The target is the TrkA-N domain protein from Natronomonas.

Target sequence: MSDHIIIVGGGRVGRHTAVELNPSRHTISVIERDAEQCENFPNHLASDVIEGDGTDLDVFEAANPALADAVLGVTNDTATNLAVCELTKELSENTRTMARIAHDGEQDYAHLGHVDNIIYPPAVAAEVAVDRITADLLSARRP

Starting binder sequence: GVREIKAKNFEEFVEIIRKIDGNESVTDEDVIEQSGGKPSPRKLMFYESDKYIFVLGPRLNKVTVYELPQ

Structure prediction before any mutation:
């Protein structure tokens, strides 16, 4: 019925992703190592947050990644994000993976079997900004 | 690019980092600090330099090397 999504990293990207995904269509697990960041989640998500290091197999396996539909490595640390994607595919070839990267270079990672999706947040933000301002300028010309 | 290299253990992982990155000053402790814990078969180890990201996979037997854009 619903997709199960594991989010590794409870910072700004991970927390906003969890909030956007939680309306009854997805179940989520969030893995965050920093106890203060764990406390930043809204109350209705609190029981979905696992405090721990997502690169530690004992912690990662607690979220049942082999049964998940997707694992998103979205910490601020590119190496951690790539490592959790590798770990996911080692445990389950069919689980989809995403890695947030800190450097513009998505084509350098596109041939990896263990990373299905790459996001570089500055590029995503730039695309959205260009789309929105160009649409806004076109609307302003059409009374 | 990306390449995969066999390793036998954590010590060989650090040797691979030193050789590929060209930085003989990298220590076991540097890698442990970045990885957030000591090596074990239940912990992925990793290290980022200016030029590369290195990941030692589970069972401590495979290193993936990601070349960073310049």
């Amino acid at each position: 019925m619903s997709d199960h999504i594991i989010i590794v990293g409870g910072g700004r990207v991970g927390r906003h992703t969890a909030v956007e995904l939680n309306p009854s269509r997805h179940t989520i697990s969030v893995i965050e190592r920093d106890a203060e960041q764990c406390e930043n989640f809204p109350n209705h998500l609190a029981s979905d947050v696992i405090e721990g290091d997502g690169t530690d197999l004992d912690v990662f396996e607690a979220a049942n990644p082999a049964l998940a539909d997707a694992v998103l490595g979205v910490t601020n640390d590119t190496a951690t994000n790539l490592a959790v994607c590798e770990l996911t595919k080692e445990l389950s070839e069919n689980t989809r993976t995403m890695a947030r990267i800190a450097h513009d270079g998505e084509q350098d990672y596109a041939h990896l079997g263990h990373v299905d999706n790459i996001i570089y947040p500055p590029a995503v933000a730039a695309e959205v900004a260009v789309d929105r301002i160009t649409a806004d300028l076109l609307s302003a010309r059409r009374p | 690019g990306v390449r995969e290299i066999k390793a036998k253990n954590f010590e060989e992982f650090v040797e691979i980092i030193r050789k590929i990155d060209g930085n003989e000053s990298v220590t076991d402790e540097d890698v442990i600090e970045q990885s957030g814990g000591k090596p074990s078969p239940r912990k992925l180890m990793f290290y980022e330099s200016d030029k590369y990201i290195f990941v030692l996979g589970p069972r401590l037997n495979k290193v993936t090397v990601y070349e960073l854009p310049q």

Every structure and binding outcome here comes from computation, and nothing has been measured.

What happens when the binder takes the loop mutations R42M/P69R?

Prediction: The variant is predicted to bind worse, so the starting design stays. M42 keeps the backbone hydrogen bond and packing with target L57, but gives up arginine's salt bridges to target D58 and E61. R69 only grazes target D104 and G105, where proline rested against H103. Elsewhere, binder K43 gains a salt bridge to target D56, and binder Y66 loses its hydrogen bond to target H114. Either mutation could be responsible.

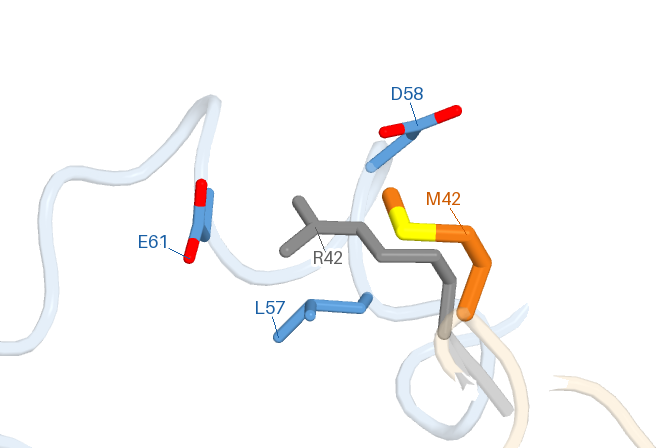
R42M beside target L57, D58 and E61, with the old side chain in gray, the new one in orange and the target's residues in blue. These views use one predicted model apiece and draw its polar contacts as dashes; the description keeps to bonds found in a majority of the models.

How does F46M, in the binder's second strand, compare with the starting design?

Prediction: It is predicted to bind better and becomes the best design so far. Methionine lies against target T55, A79 and T80, just as phenylalanine does. The contacts alone do not explain the gain, though a flexible chain may fit these small residues more comfortably than a rigid phenyl ring.

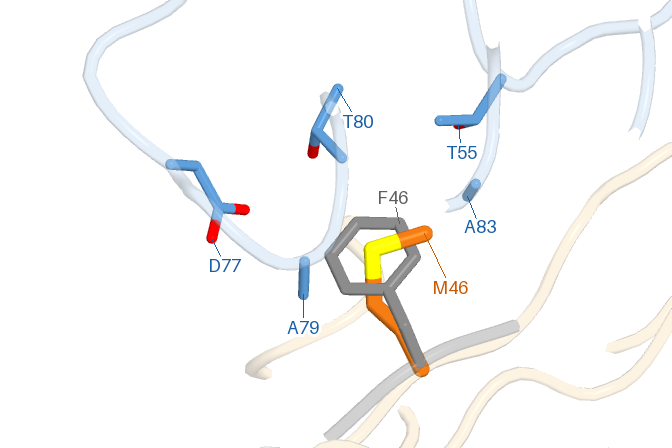
F46M with target T55, D77, A79, T80 and A83.

With M46 in place, what does V55I do in the binder's third strand?

Prediction: Predicted binding is about the same, and V55 stays. Valine touches target A83, and the larger isoleucine also reaches L82. There seems to be room for the extra carbon, but little reward for it.

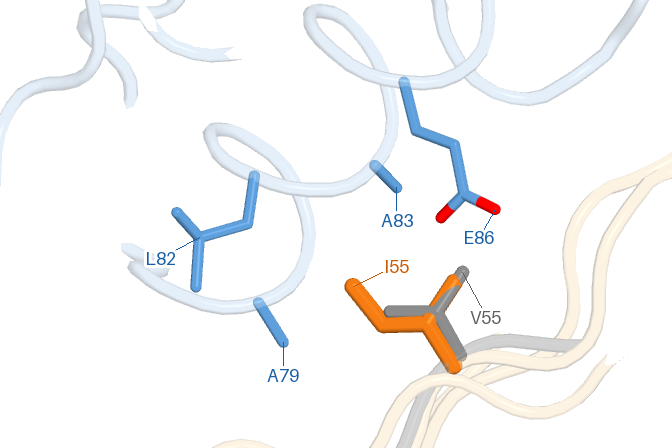
V55I with target A79, L82, A83 and E86.

What follows from K43N/M46V, in a binder loop and the strand after it?

Prediction: This variant is predicted to bind far worse and is dropped. Binder K43 forms a salt bridge with target D53 and a hydrogen bond with T55, while asparagine merely brushes T55 and D56. Binder V46 still meets target A79 but no longer T55 or T80. Both shorter side chains lose contacts, and their shares of the decline cannot be separated here.

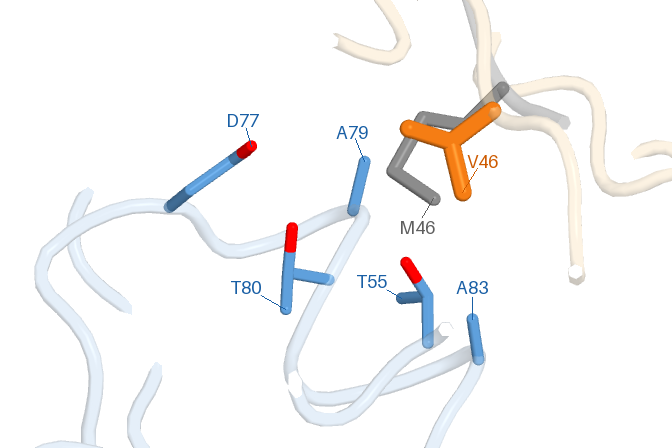
M46V with target T55, D77, A79, T80 and A83.

How does L68Y, near the binder's C terminus, fare?

Prediction: The variant is predicted to bind worse, so L68 remains. Leucine lies against target H103, whereas tyrosine contacts and hydrogen-bonds to target E106. Moving away from H103 may cost more than the new bond returns, since an exposed hydrogen bond must compete with water.

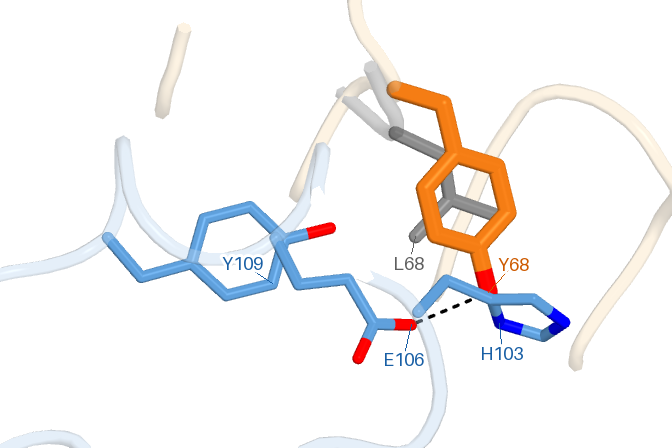
L68Y with target H103, E106 and Y109.

What is the effect of S35D in the binder's second helix?

Prediction: Binding is predicted to be far worse, and the mutation is discarded. Serine sits at the fringe of target D53 and T55, and aspartate makes no lasting contact with the target. Binder M46 gains packing against target A83. These small changes do not account for so large a drop, although a negative charge near D53 could be unwelcome.

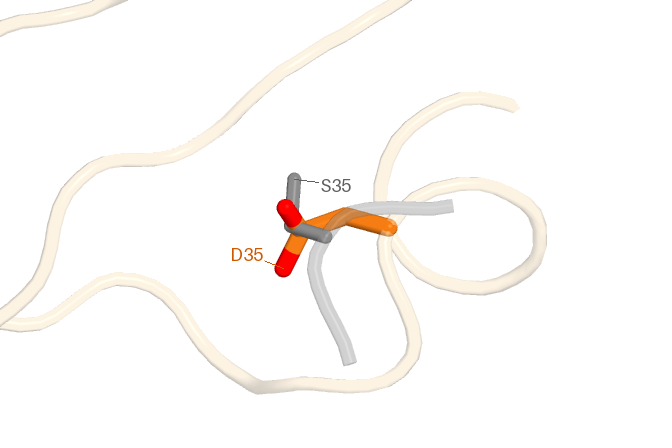
S35D, with no target residue near enough to be drawn.

What about E48F/E67K, in the binder's second and fourth strands?

Prediction: The pair is predicted to bind far worse and is not kept. Binder F48 removes a negative charge near target D77, which might seem helpful, but it also trades glutamate's hydrogen bond to target H103 for a glancing contact. Binder K67 loses the faint touch that E67 has with target Y109. Neither mutation can be blamed individually.

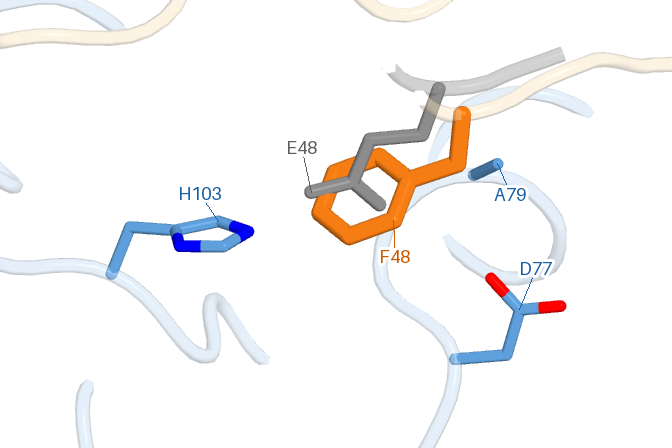
E48F with target D77, A79 and H103.

How does the binder respond to S35N?

Prediction: It is predicted to bind far worse, so serine stays. Like aspartate, asparagine loses the light contact with target D53 and T55, while binder M46 picks up target A83. Because asparagine is neutral, charge cannot explain both results. Serine's small size or its role in the binder's own fold may matter, but the interface contacts leave this unresolved.

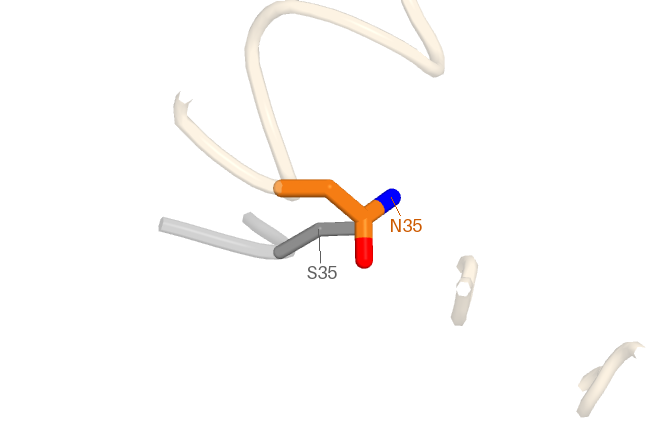
S35N, with no target residue within drawing range.

What does L44R do in the loop before the binder's second strand?

Prediction: The variant is predicted to bind far worse and is set aside. Arginine keeps leucine's backbone hydrogen bond to target T55 and its packing with T55 and L87. It adds a salt bridge to target E86 but loses A83, and binder P58 comes against target E90. The patch around A83 and L87 is nonpolar, so placing a charge there probably costs more than the salt bridge repays.

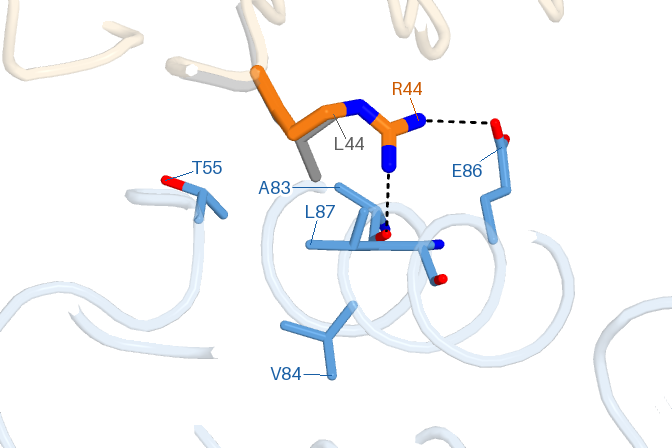
L44R with target T55, A83, V84, E86 and L87.

What happens with K43A, one position earlier in that loop?

Prediction: Far worse binding is predicted, and K43 is retained. Alanine cannot make lysine's salt bridge to target D53 or its hydrogen bond to T55, and only skims T55 and D56. This single mutation suggests that a long, positive side chain is important at this acidic loop. The similar losses with N43 could therefore explain much of the K43N/M46V result.

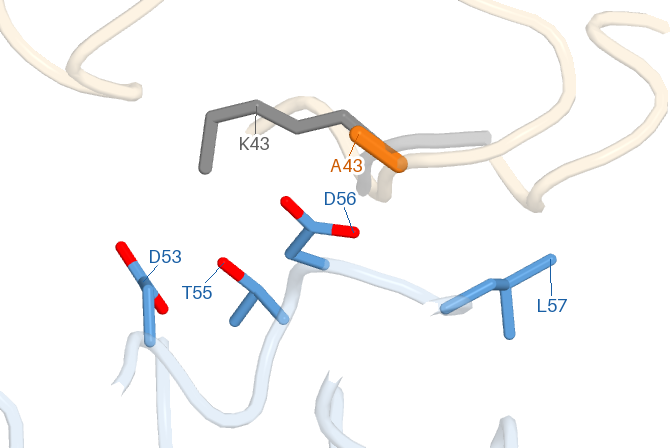
K43A with target D53, T55, D56 and L57.

How does Y66A, in the binder's fourth strand, compare with the best design so far?

Prediction: It is predicted to bind far worse and is dropped. Tyrosine packs against target L82, L112 and H114 and hydrogen-bonds to H114. With alanine, the binder has no reliably predicted placement, so no new contacts can be described. The ring probably anchors this side of the interface.

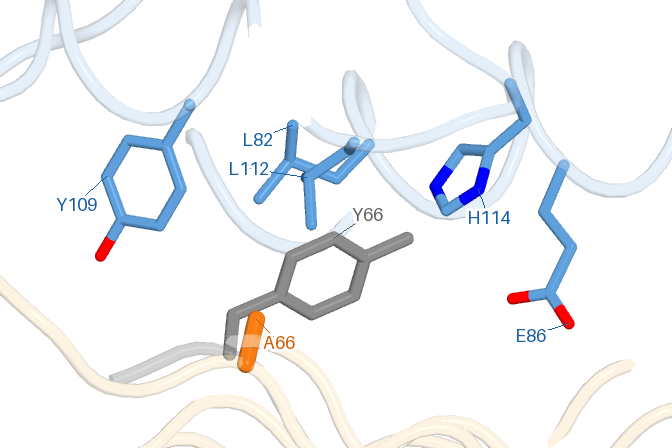
Y66A with target L82, E86, Y109, L112 and H114.

And what does Y66L give?

Prediction: This variant, too, is predicted to bind far worse, leaving Y66 in place. Leucine preserves the packing with target L82 and L112 but loses both the packing and the hydrogen bond with H114. Binder P69 gains contact with target D108. A nonpolar side chain is apparently not enough here, and tyrosine's reach and hydroxyl group may both count.

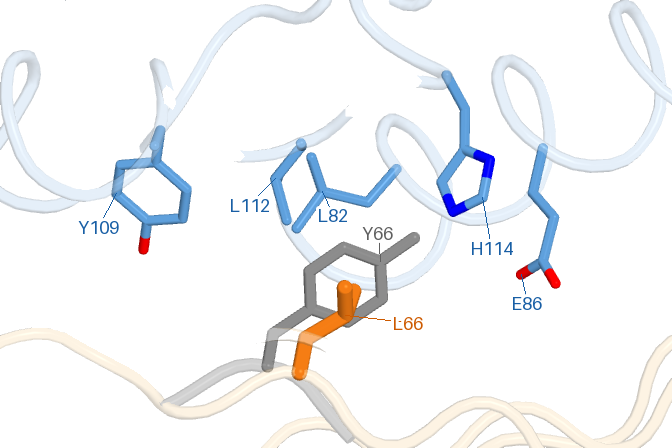
Y66L with target L82, E86, Y109, L112 and H114.

What is the outcome of L44M in the binder?

Prediction: The variant is predicted to bind better and becomes the best design so far, carrying L44M/F46M. Methionine keeps the backbone hydrogen bond to target T55 and packs against A83 and L87, though no longer against T55. Binder E4 is no longer close to the like-charged target E86, and binder K62 loses a salt bridge to that residue. No added contact explains the gain. Methionine may simply follow the nonpolar patch better than branched leucine, without the charge that arginine brings.

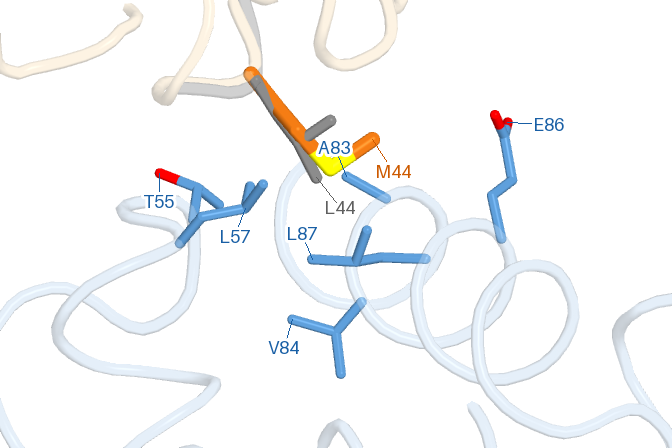
L44M with target T55, L57, A83, V84, E86 and L87.

On this new background, how does L68R fare?

Prediction: Binding is predicted to be essentially unchanged, and L68 is kept. Leucine now only brushes target H103, E106 and Y109, while arginine hydrogen-bonds to H103. Around target E86, binder K62 gains a salt bridge, but binder T64 loses its packing and Y66 its hydrogen bond. These gains and losses may cancel.

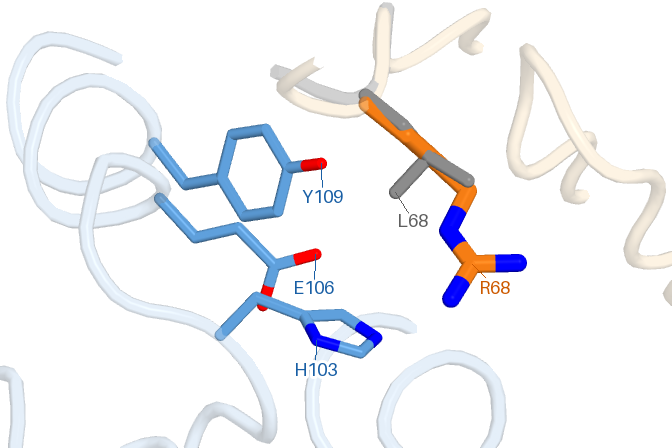
L68R with target H103, E106 and Y109.

What happens when M46H/G57N alters the binder's second and third strands?

Prediction: This pair is predicted to bind better, and both mutations join M44 in the best design so far. Binder H46 keeps the packing with target A79 and T80, gives up T55 and adds a hydrogen bond to T80. Binder N57 hydrogen-bonds to target E90, where glycine has no stable contact. Binder R59 also settles against target L57, while binder K62 loses a salt bridge to E90. Each new side chain finds a suitable polar partner, so either or both could supply the gain.

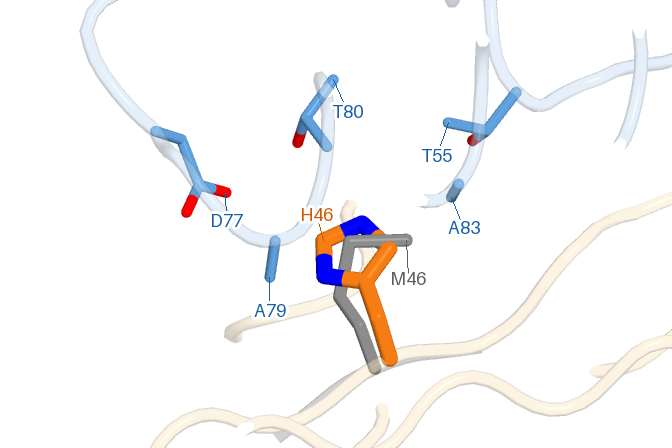
M46H with target T55, D77, A79, T80 and A83.

What does the binder loop mutation R42L do?

Prediction: Predicted binding hardly moves, so R42 stays. Leucine keeps the backbone hydrogen bond and packing with target L57, but loses the packing with D58 and the salt bridges to D58 and E61. Those charge pairs seem to add little overall. This casts suspicion on P69R in the earlier R42M/P69R variant, although the replacement at 42 and the background both differ.

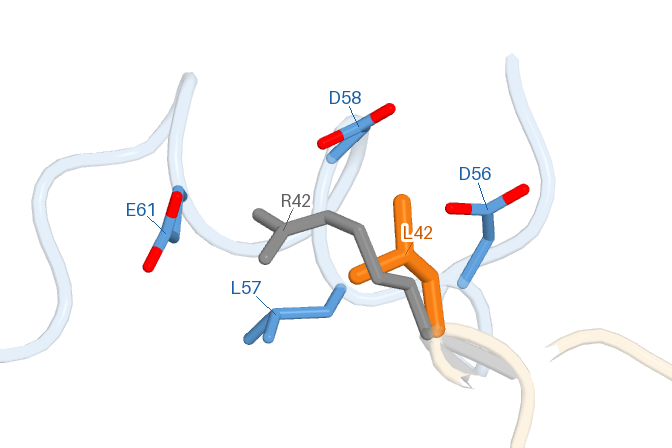
R42L with target D56, L57, D58 and E61.

How does V55R/P69V, in the binder's third strand and tail, compare?

Prediction: The variant is predicted to bind far worse and is discarded. Binder V55 packs against target A83 and E86. Arginine instead packs against L82 and A83, forms a salt bridge with E86 and hydrogen-bonds to H114. Binder V69 packs against target Q107 and makes a backbone hydrogen bond with it, replacing proline's light contacts nearby.

The neighbours rearrange too. Binder N57 and K62 gain polar contacts with target E86, but binder T64 loses its hold on E86 and Y66 leaves target L82. Arginine may be crowding a spot where isoleucine fits, though P69V could also contribute.

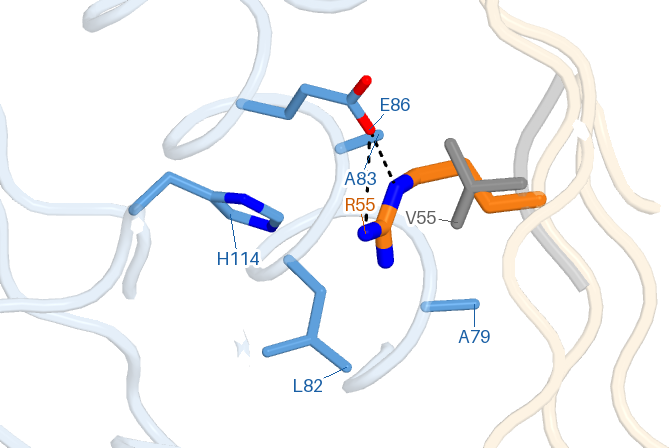
V55R with target A79, L82, A83, E86 and H114.

What results from Y66K in the binder's fourth strand?

Prediction: It is predicted to bind worse, so tyrosine stays. Lysine still packs against target Y109 and L112 and hydrogen-bonds to the backbone of D108. However, it loses the packing with L82 and H114 and tyrosine's hydrogen bonds to E86 and H114. Binder V55 and T64 also stop packing against target E86, while binder K62 gains a salt bridge there. As with leucine, only part of tyrosine's role appears to be covered.

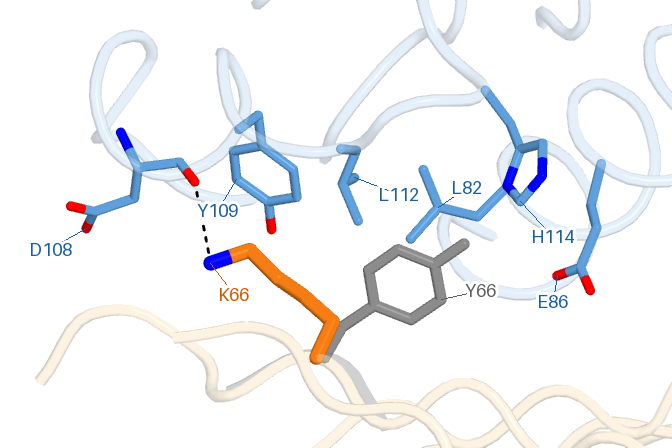
Y66K with target L82, E86, D108, Y109, L112 and H114.

The best design overall carries L44M/F46H/G57N. It has a confidently modelled interface and is predicted to bind far better than the starting design.

Final binder sequence: GVREIKAKNFEEFVEIIRKIDGNESVTDEDVIEQSGGKPSPRKMMHYESDKYIFVLNPRLNKVTVYELPQ

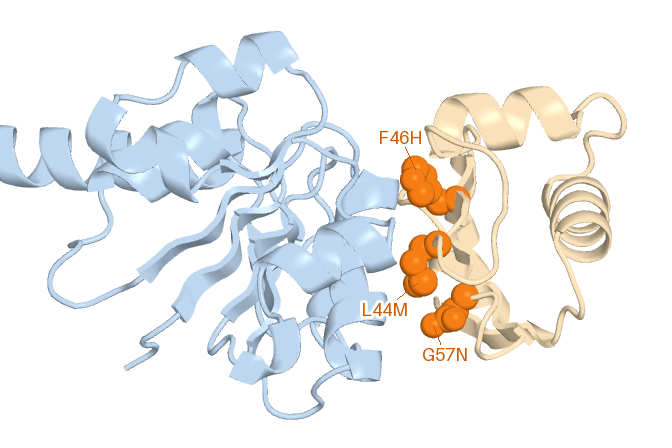
The whole final complex, with the target in pale blue, the binder in pale orange and the side chains that differ from the start as orange spheres.

The predictions favor a binder that covers the target's nonpolar helical surface and places polar groups around its edges. Binder K43 supplies a positive charge for target D53, while the backbone at binder 42 and 44 hydrogen-bonds to target L57 and T55. Position 44 prefers an uncharged, flexible methionine against target A83 and L87. Position 66 prefers tyrosine, which spans target L82, Y109 and L112 and hydrogen-bonds to E86 and H114.

At binder 46, methionine is favored over phenylalanine against target A79 and T80, and histidine does better still when accompanied by N57, which reaches target E90. Binder 55 accepts valine or isoleucine, 42 tolerates leucine, and 68 tolerates arginine.

The predictions disfavor shortening binder K43, replacing Y66 with alanine, leucine or lysine, putting arginine at 44 or tyrosine at 68, and exchanging S35 for aspartate or asparagine. They also caution against adding salt bridges or hydrogen bonds at the expense of existing packing.